User: The target is the bacterial cobalamin biosynthesis protein CbiX.

Target sequence: MMKAVVLVAHGSRREASNEEVRSMARQMAERSGRPVVAAFLELAEPSIPDGIVQVIDAGADEVVVVPHFLSAGRHVSEDIPAEVERARALRPDARIRLADYLGRSERLLDALLELADAG

Starting minibinder sequence: NEETKELKKIASEVHEKAKELLELKDKDPEEYKKFIKELQKIAREIFKKYPGNKLAALVISFIVKLSAYFSNGGKGSSQFEERYKFIMKQ

Backbone model:
């Protein structure tokens, strides 16, 4: 059973930002042994529905969408769920799960403190 | 090791086929569609043969990006090239 991850970010006109997200997806794949690709709410390719459909059409049995967002604003609570529903409509038989956003992880606090202590 | 060599060979063969198709004067949508289906088979075979292998996950991710590129008619961002280069450095 191939379980792929779609890492979702807002997207930026600043391409260096988008490339950081794509690099993070590559590193997640290397560390986890799972396929991981980046997708974006706007301003960068692929869009969220396109990214989800791409991993499904490439052979993934399940897709987990992981929002790279630190807080629950309109994007996390409304926009990303709506984009995931568009992907479900395009592939009704696909197994698509929307995970909690990054800011809900307890490990985020540890990471912030680690950065504060680095040096 | 033998798994790394096999996975790099698969990535190289897939990359070479992709370049051949992109260099064709007349883009044939049916050839692109056929390649996309072939890519799906390859990705599933890699996953089945090398479960949990970290390089295999990278090769499958490369295949996903390549499939996306061909689904877009061979246009847009060619981010599969950066993933290919990373795989070949392993």
């Amino acid at each position: 059973m191939m379980k792929a991850v779609v890492l979702v970010a807002h997207g930026s006109r600043r391409e260096a930002s988008n490339e950081e997200v794509r690099s993070m997806a590559r590193q997640m794949a290397e560390r986890s042994g799972r396929p991981v690709v980046a997708a974006f709410l706007e301003l960068a390719e692929p869009s969220i529905p396109d990214g989800i459909v791409q991993v499904i059409d490439a052979g993934a049995d399940e897709v987990v969408v992981v929002p790279h967002f630190l807080s629950a604003g309109r994007h996390v609570s409304e926009d990303i769920p709506a984009e995931v529903e568009r992907a479900r409509a395009l592939r009704p038989d696909a197994r698509i799960r929307l995970a909690d956003y990054l800011g809900r992880s307890e490990r985020l606090l540890d990471a912030l403190l680690e950065l504060a202590d680095a040096g | 090791n033998e798994e790394t060599k096999e996975l790099k060979k698969i990535a190289s063969e897939v990359h070479e086929k992709a370049k051949e198709l992109l260099e064709l004067k007349d883009k044939d949508p049916e050839e692109y569609k056929k390649f996309i289906k072939e890519l799906q088979k390859i990705a599933r075979e890699i996953f089945k043969k090398y479960p949990g292998n970290k390089l295999a996950a990278l090769v499958i991710s490369f295949i996903v990006k390549l499939s996306a590129y061909f689904s877009n008619g061979g246009k847009g961002s060619s981010q599969f090239e950066e993933r290919y280069k990373f795989i070949m450095k392993q």

Expert: All structures and effects on binding described here are a model's predictions, presumably reasonable guesses but not measurements.

User: What does A68D+F86K do to the binder?

Expert: A68 in helix 3 and F86 in helix 4 have no reliable partners, since the starting design has no well-defined placement on the target. Predicted affinity decreases. The mutant is also unplaced, so contacts cannot explain why, and the starting design remains the template.

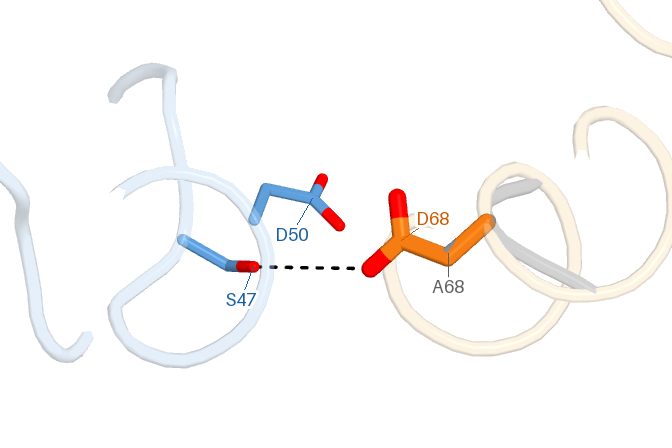
A68D near target S47 and D50, with the old binder overlaid on the new pose; close-ups show old side chains in gray, new ones in orange and target residues in blue. Throughout, dashed lines are the polar contacts of just the one model drawn; only those that persist from model to model count as bonds in the text.

User: What about R44Q+K54N+E82Y+R83Q?

Expert: These substitutions remove four charges across helices 2, 3 and 4, none with a known partner. Predicted binding is weaker. Again no dependable pose emerges to suggest a reason, and the template stays.

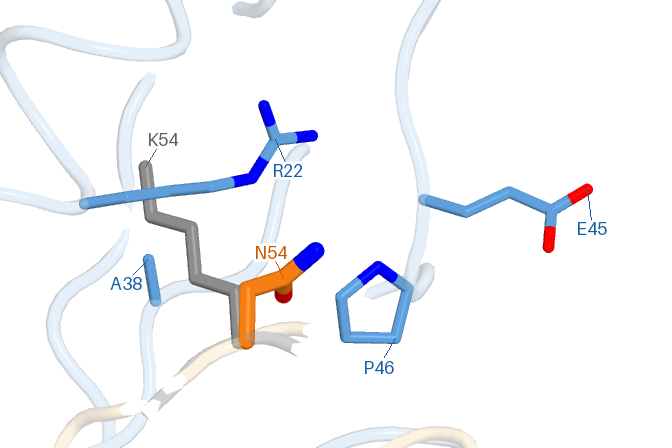
K54N with target R22, A38, E45 and P46, the old binder overlaid on the new pose.

User: And Q40R+F47L+I60R+Q79M?

Expert: The old residues, spread over the same three helices, likewise have no assignable contacts. Predicted affinity falls. The binding site remains uncertain, leaving the drop unexplained, and none of the four is kept.

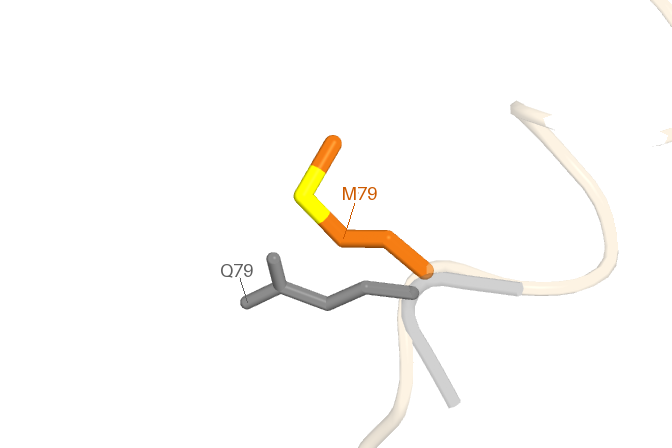
Q79M with the old binder overlaid on the new pose and no target residue near enough to draw.

User: How does K54R+A68L+R83D fare?

Expert: K54 and A68 in helix 3 and R83 in helix 4 start without defined partners. Predicted affinity increases greatly, and this mutant becomes the template. It has a clear pose: binder R54 rests against target E30, L68 nestles among target P46, D50 and Q54, and D83 forms a salt bridge with target R26. Leucine plausibly supplies a nonpolar anchor while aspartate complements a positive patch, though their contributions cannot be separated.

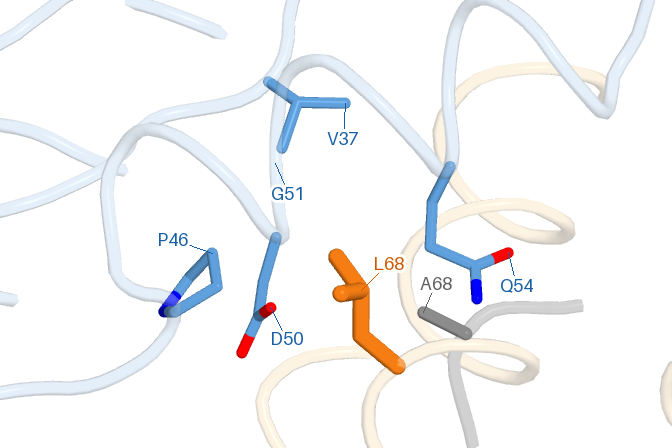
A68L with target V37, P46, D50, G51 and Q54.

User: What happens with F47H+S67N?

Expert: Binder F47, in helix 2, lies against target M2, P35, A58, G59 and A60, while S67 in helix 3 grazes target Q54. Predicted binding is much weaker, so both substitutions are dropped. H47 touches only target M1 and M2, hydrogen-bonding to the M1 backbone, and N67 has no steady partner. Binder R44 also loses a backbone hydrogen bond to target A58, and binder A57 leaves target P35. Reduced packing may contribute, but either substitution could be responsible.

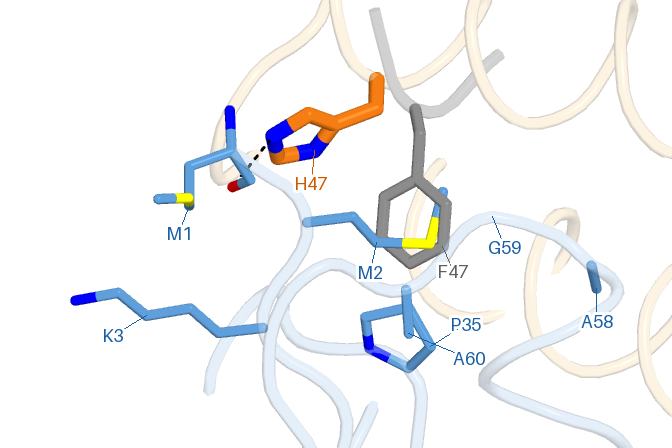
F47H with target M1, M2, K3, P35, A58, G59 and A60.

User: What does K19E+Y32F+Q40N+F47Y give?

Expert: Binder K19 and Y32 make no lasting target contact. In helix 2, Q40 leans on target D57 and F47 covers the patch around target M2. Predicted affinity rises, and all four enter the template.

E19 and F32 of the binder stay off the interface. N40 hydrogen-bonds to target Q54 and touches target D57 and A58, while S67 now packs against that same glutamine. Y47 makes much the same contacts as histidine, with the same losses nearby, so those losses alone cannot explain the histidine mutant. The new bond from N40 may help here.

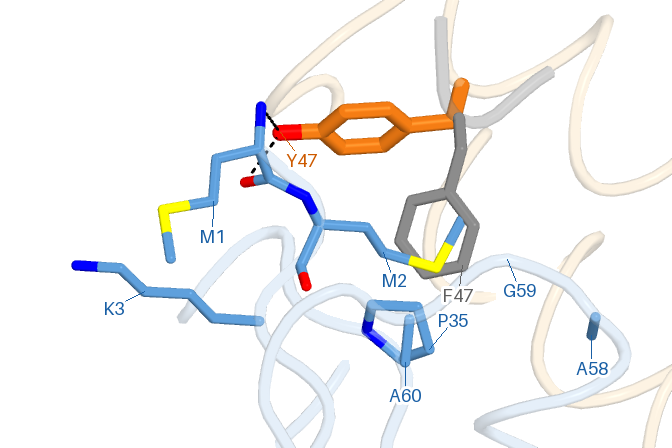
F47Y with target M1, M2, K3, P35, A58, G59 and A60.

User: How about A57L+L58E+L68A?

Expert: All three lie in helix 3. Binder A57 sits against target A29, G33 and R34, L58 against target R26 and E30, and L68 against target P46, D50 and Q54. Predicted affinity falls sharply, and the template is retained. The mutant has no reliable pose. Crowding at binder position 57, a negative charge beside target E30 and removal of the leucine anchor are all possible causes.

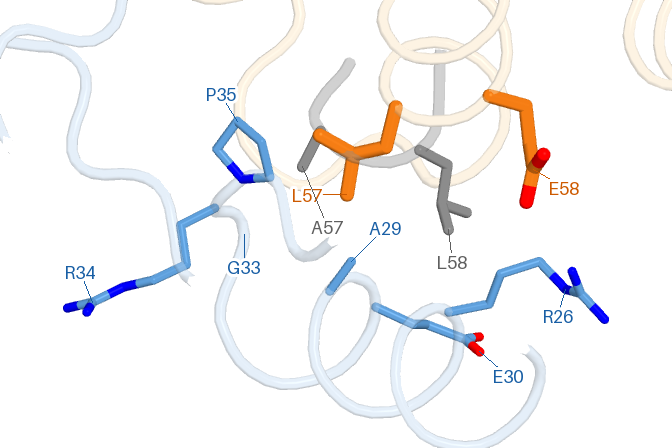
A57L and L58E with target R26, A29, E30, G33, R34 and P35.

User: What is the effect of L68K+S77G?

Expert: Binder L68 occupies the site beside target P46, and S77, in a loop, brushes target E15. There is a large decrease in predicted affinity, so neither is kept. The defined pose disappears. Lysine probably replaces leucine's nonpolar packing poorly despite target D50 nearby, although glycine could also loosen the loop.

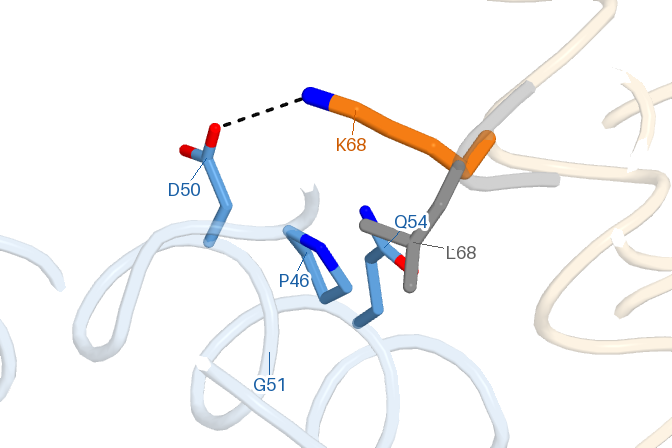
L68K with target P46, D50, G51 and Q54.

User: And K65L+F86R?

Expert: Binder K65, in helix 3, holds its positive charge near target R26, while F86 lies across target R26 and E30. Predicted affinity is essentially unchanged, and the template stands. L65 just reaches target V37. R86 still packs against target R26 and makes a salt bridge with target E30, which also gains a hydrogen bond from binder Q90. These favorable-looking changes bring no net benefit, for reasons the contacts leave unclear.

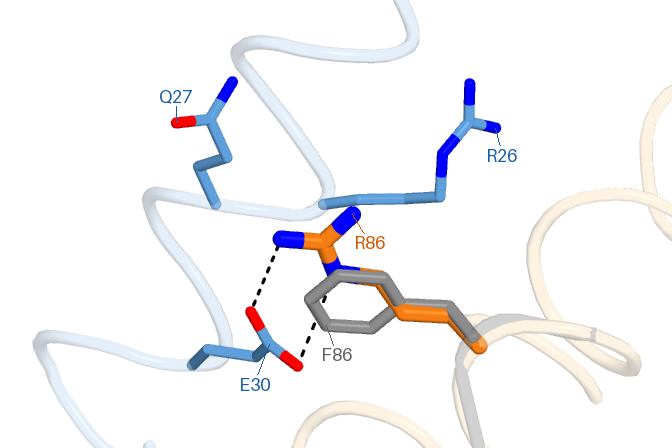
F86R with target R26, Q27 and E30.

User: What comes of K65N+Q79A?

Expert: Binder K65 faces the like charge of target R26, and Q79 in helix 4 touches and hydrogen-bonds to target R22. Predicted binding is stronger, making this the template. N65 skims target V37, and A79 only grazes target R22 and R26. Binder S77 takes over hydrogen bonding to target R22 and L68 adds contact with target G51, though binder E82 comes near the like-charged target E19. Relieving repulsion may help, but the leucine mutant removed the same lysine without a gain, so the room left by alanine may matter too.

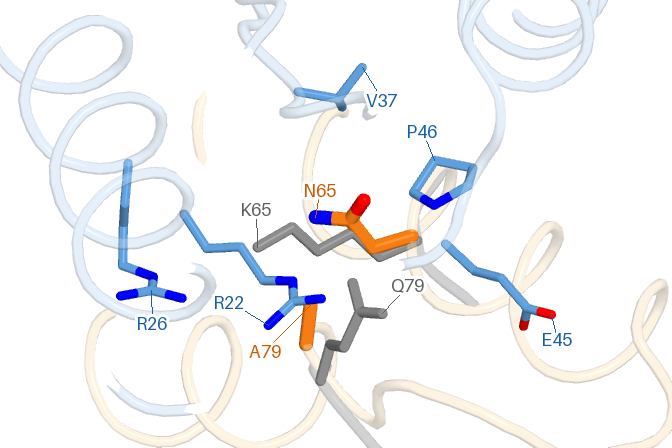
Q79A and K65N with target R22, R26, V37, E45 and P46.

User: What does A57G+D83M do?

Expert: Binder A57 fits against the target's G33, R34 and P35 loop, and D83 pairs with target R26. Predicted affinity decreases, so both are discarded. G57 hardly reaches the loop, and M83 touches target R26 without a salt bridge. Binder R54 shifts from target E30 to G33, and L58 loses target R26. The missing charge pair and methyl group are plausible costs, as is glycine's tendency to destabilize helices.

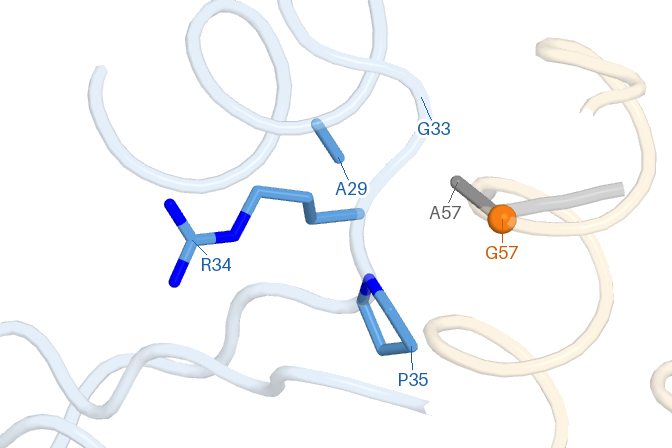
A57G with target A29, G33, R34 and P35.

User: How does R54Q+V64T compare?

Expert: In helix 3, binder R54 rests on target E30, and V64 contacts target V37, Q54 and V55. Predicted binding is weaker, leaving the template in place. The new glutamine keeps its contact and hydrogen-bonds to the backbone of target E30 and R31, while T64 keeps valine's neighbors. The likely costs are a hydroxyl placed against two target valines and the loss of positive charge near target E30.

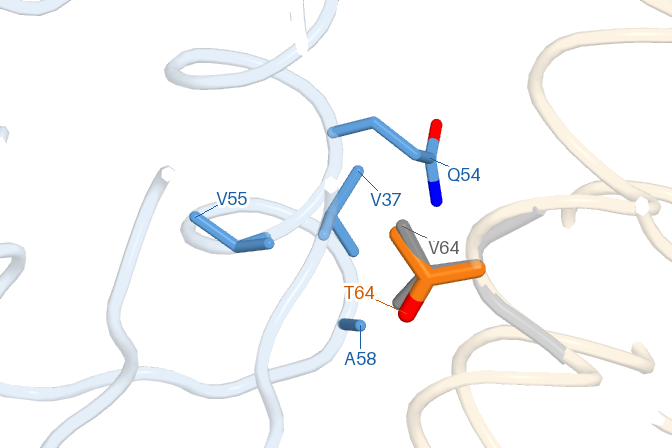
V64T with target V37, Q54, V55 and A58.

User: What about L68F+A79E+D83K?

Expert: Binder L68 packs among target P46, D50, G51 and Q54, A79 lightly touches target R22 and R26, and D83 bridges to target R26. Predicted affinity falls steeply, and the mutant is set aside. F68 trades target G51 for E45. E79 gains a salt bridge with target R22, but K83 loses the one with R26 and merely brushes target V36 and V37. Binder N40 and S67 both lose their interactions with target Q54. The charge reversal probably hurts, and the bulky ring may disturb its neighbors.

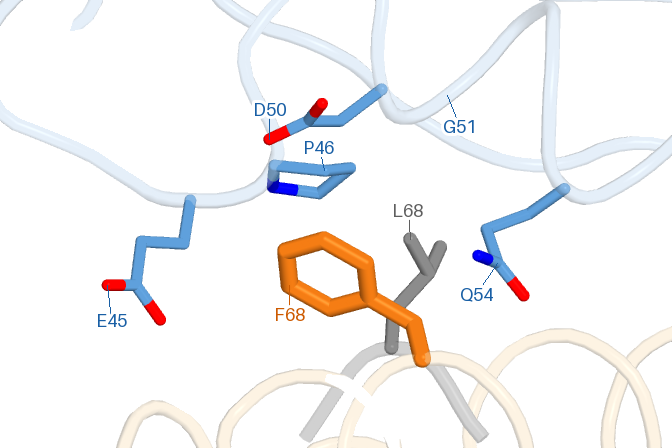
L68F with target E45, P46, D50, G51 and Q54.

User: And L58K+K75E+A79Y+F86Y?

Expert: Binder L58 and F86 both cover target R26 and E30. K75, in the loop, grazes target E45, and A79 grazes target R22 and R26. Predicted affinity decreases, and nothing carries forward.

K58 hydrogen-bonds to the target R26 backbone and Y86 to target E30, but both stop packing against R26. E75 has no steady partner. Y79 spreads over target R22, E45 and P46, while binder S77 loses its bond to R22. Tyrosine may displace that serine interaction, and the added contacts apparently do not compensate.

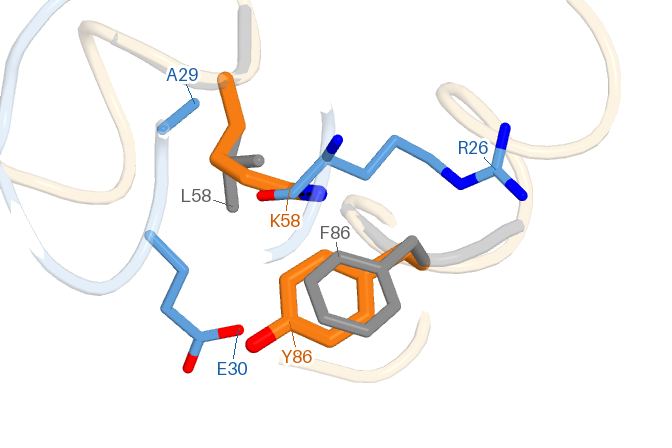
L58K and F86Y with target R26, A29 and E30.

User: What happens with R44S+S61A+F86L?

Expert: Binder R44 hydrogen-bonds to the target D57 backbone and touches target G59. S61 bonds to the target V36 backbone, and F86 covers target R26 and E30. Predicted affinity holds about level, so the template is unchanged. S44 makes a backbone-to-backbone bond with target A58, A61 skims target V36 and V37, and L86 keeps target R26. Binder R54 gains a bond to the target E30 backbone, and I60 reaches target M2. These gains may offset the losses.

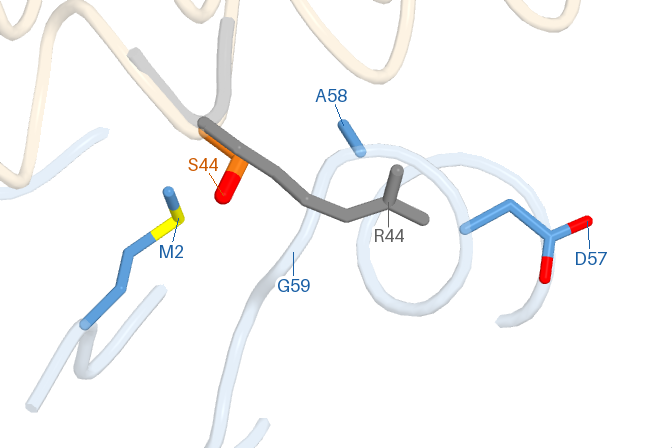
R44S with target M2, D57, A58 and G59.

User: How does N40H+R54E+I60V+F86H fare?

Expert: Binder N40 hydrogen-bonds to target Q54, R54 touches target E30, I60 touches target P35, and F86 spans target R26 and E30. Predicted binding is weaker, and the template stays. H40 preserves asparagine's contacts, V60 adds target M2, and H86 retains only target R26. Binder Y47 moves its backbone bond from target M1 to G33. E54 still lies against target E30, making repulsion between the two acids a reasonable suspect.

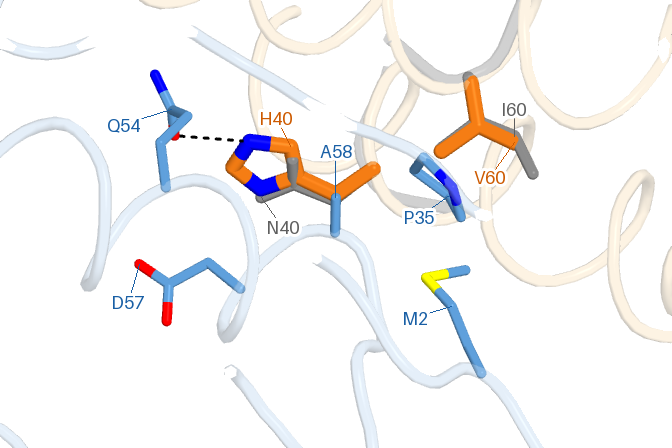
N40H and I60V with target M2, P35, Q54, D57 and A58.

User: What does N40V+R54Q+A57S+N65E give?

Expert: Binder N40 bonds to target Q54, R54 rests on target E30, A57 meets the loop around target R34, and N65 skims target V37. Predicted affinity decreases substantially, so none is adopted. V40 touches only target D57, without the hydrogen bond. The binder's new Q54 bonds to the backbone of target E30 and R31, and S57 to that of target A29. E65 barely reaches target V37 and A38, and binder V64 loses target V55. The added backbone bonds seem insufficient to replace the lost charge, bond and packing.

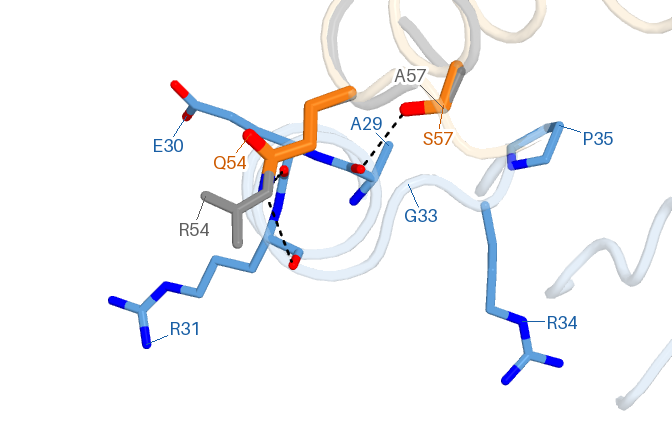
A57S and R54Q with target A29, E30, R31, G33, R34 and P35.

User: What about A43S+R44I+L58N+K75R?

Expert: Binder A43 touches target A58, R44 engages target D57 and G59, L58 covers target R26 and E30, and K75 grazes target E45. Predicted binding is about as strong as before, and the template is kept. S43 adds a bond to the target A58 backbone, I44 retains only target G59, N58 swaps packing for a bond to the target R26 backbone, and R75 still grazes target E45. The exchanges appear to balance.

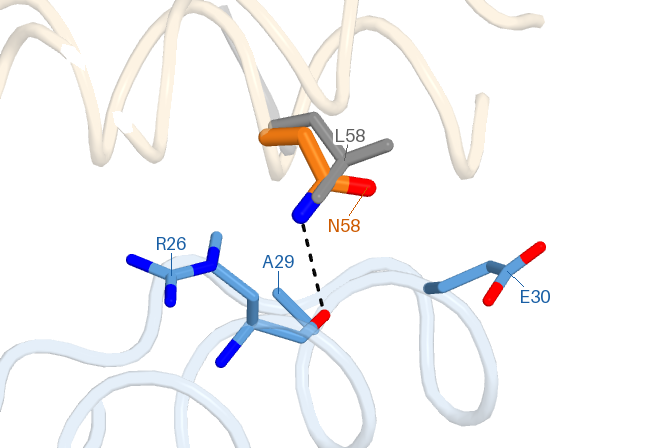
L58N with target R26, A29 and E30.

User: Which design is best overall, and what does this target want?

Expert: The best carries K19E+Y32F+Q40N+F47Y+K54R+K65N+A68L+Q79A+R83D. Its interface is confidently modelled, with predicted binding far stronger than at the start.

Final sequence: NEETKELKKIASEVHEKAEELLELKDKDPEEFKKFIKELNKIAREIYKKYPGNRLAALVISFIVNLSLYFSNGGKGSSAFEEDYKFIMKQ

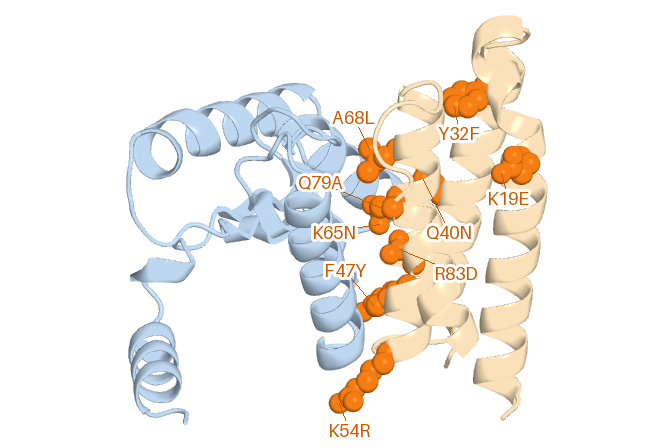
The final complex, with the target in pale blue, the binder in pale orange and side chains that differ from the start as orange spheres.

Since the substitutions come in groups, each position's preference is an inference. In binder helix 3, the predictions favor leucine at 68 beside target P46, valine at 64 against target V37 and V55, alanine at 57 against the target loop, and arginine at 54 near target E30. In helix 4, they favor aspartate at 83 for target R26 and a small residue at 79, leaving target R22 available to binder S77. In helix 2, they favor a hydrogen-bonding side chain at 40 for target Q54, with tyrosine at 47 fitting the target's N-terminus. Neutral asparagine suits binder position 65, while 44, 61 and 86 appear more tolerant.

The predictions discourage charged, tiny or aromatic residues at binder position 68, a polar residue at 64, and giving up the positive charge at 54 or the negative charge at 83. Extra hydrogen bonds alone do not reliably raise predicted affinity, especially when packing or charge pairing is lost.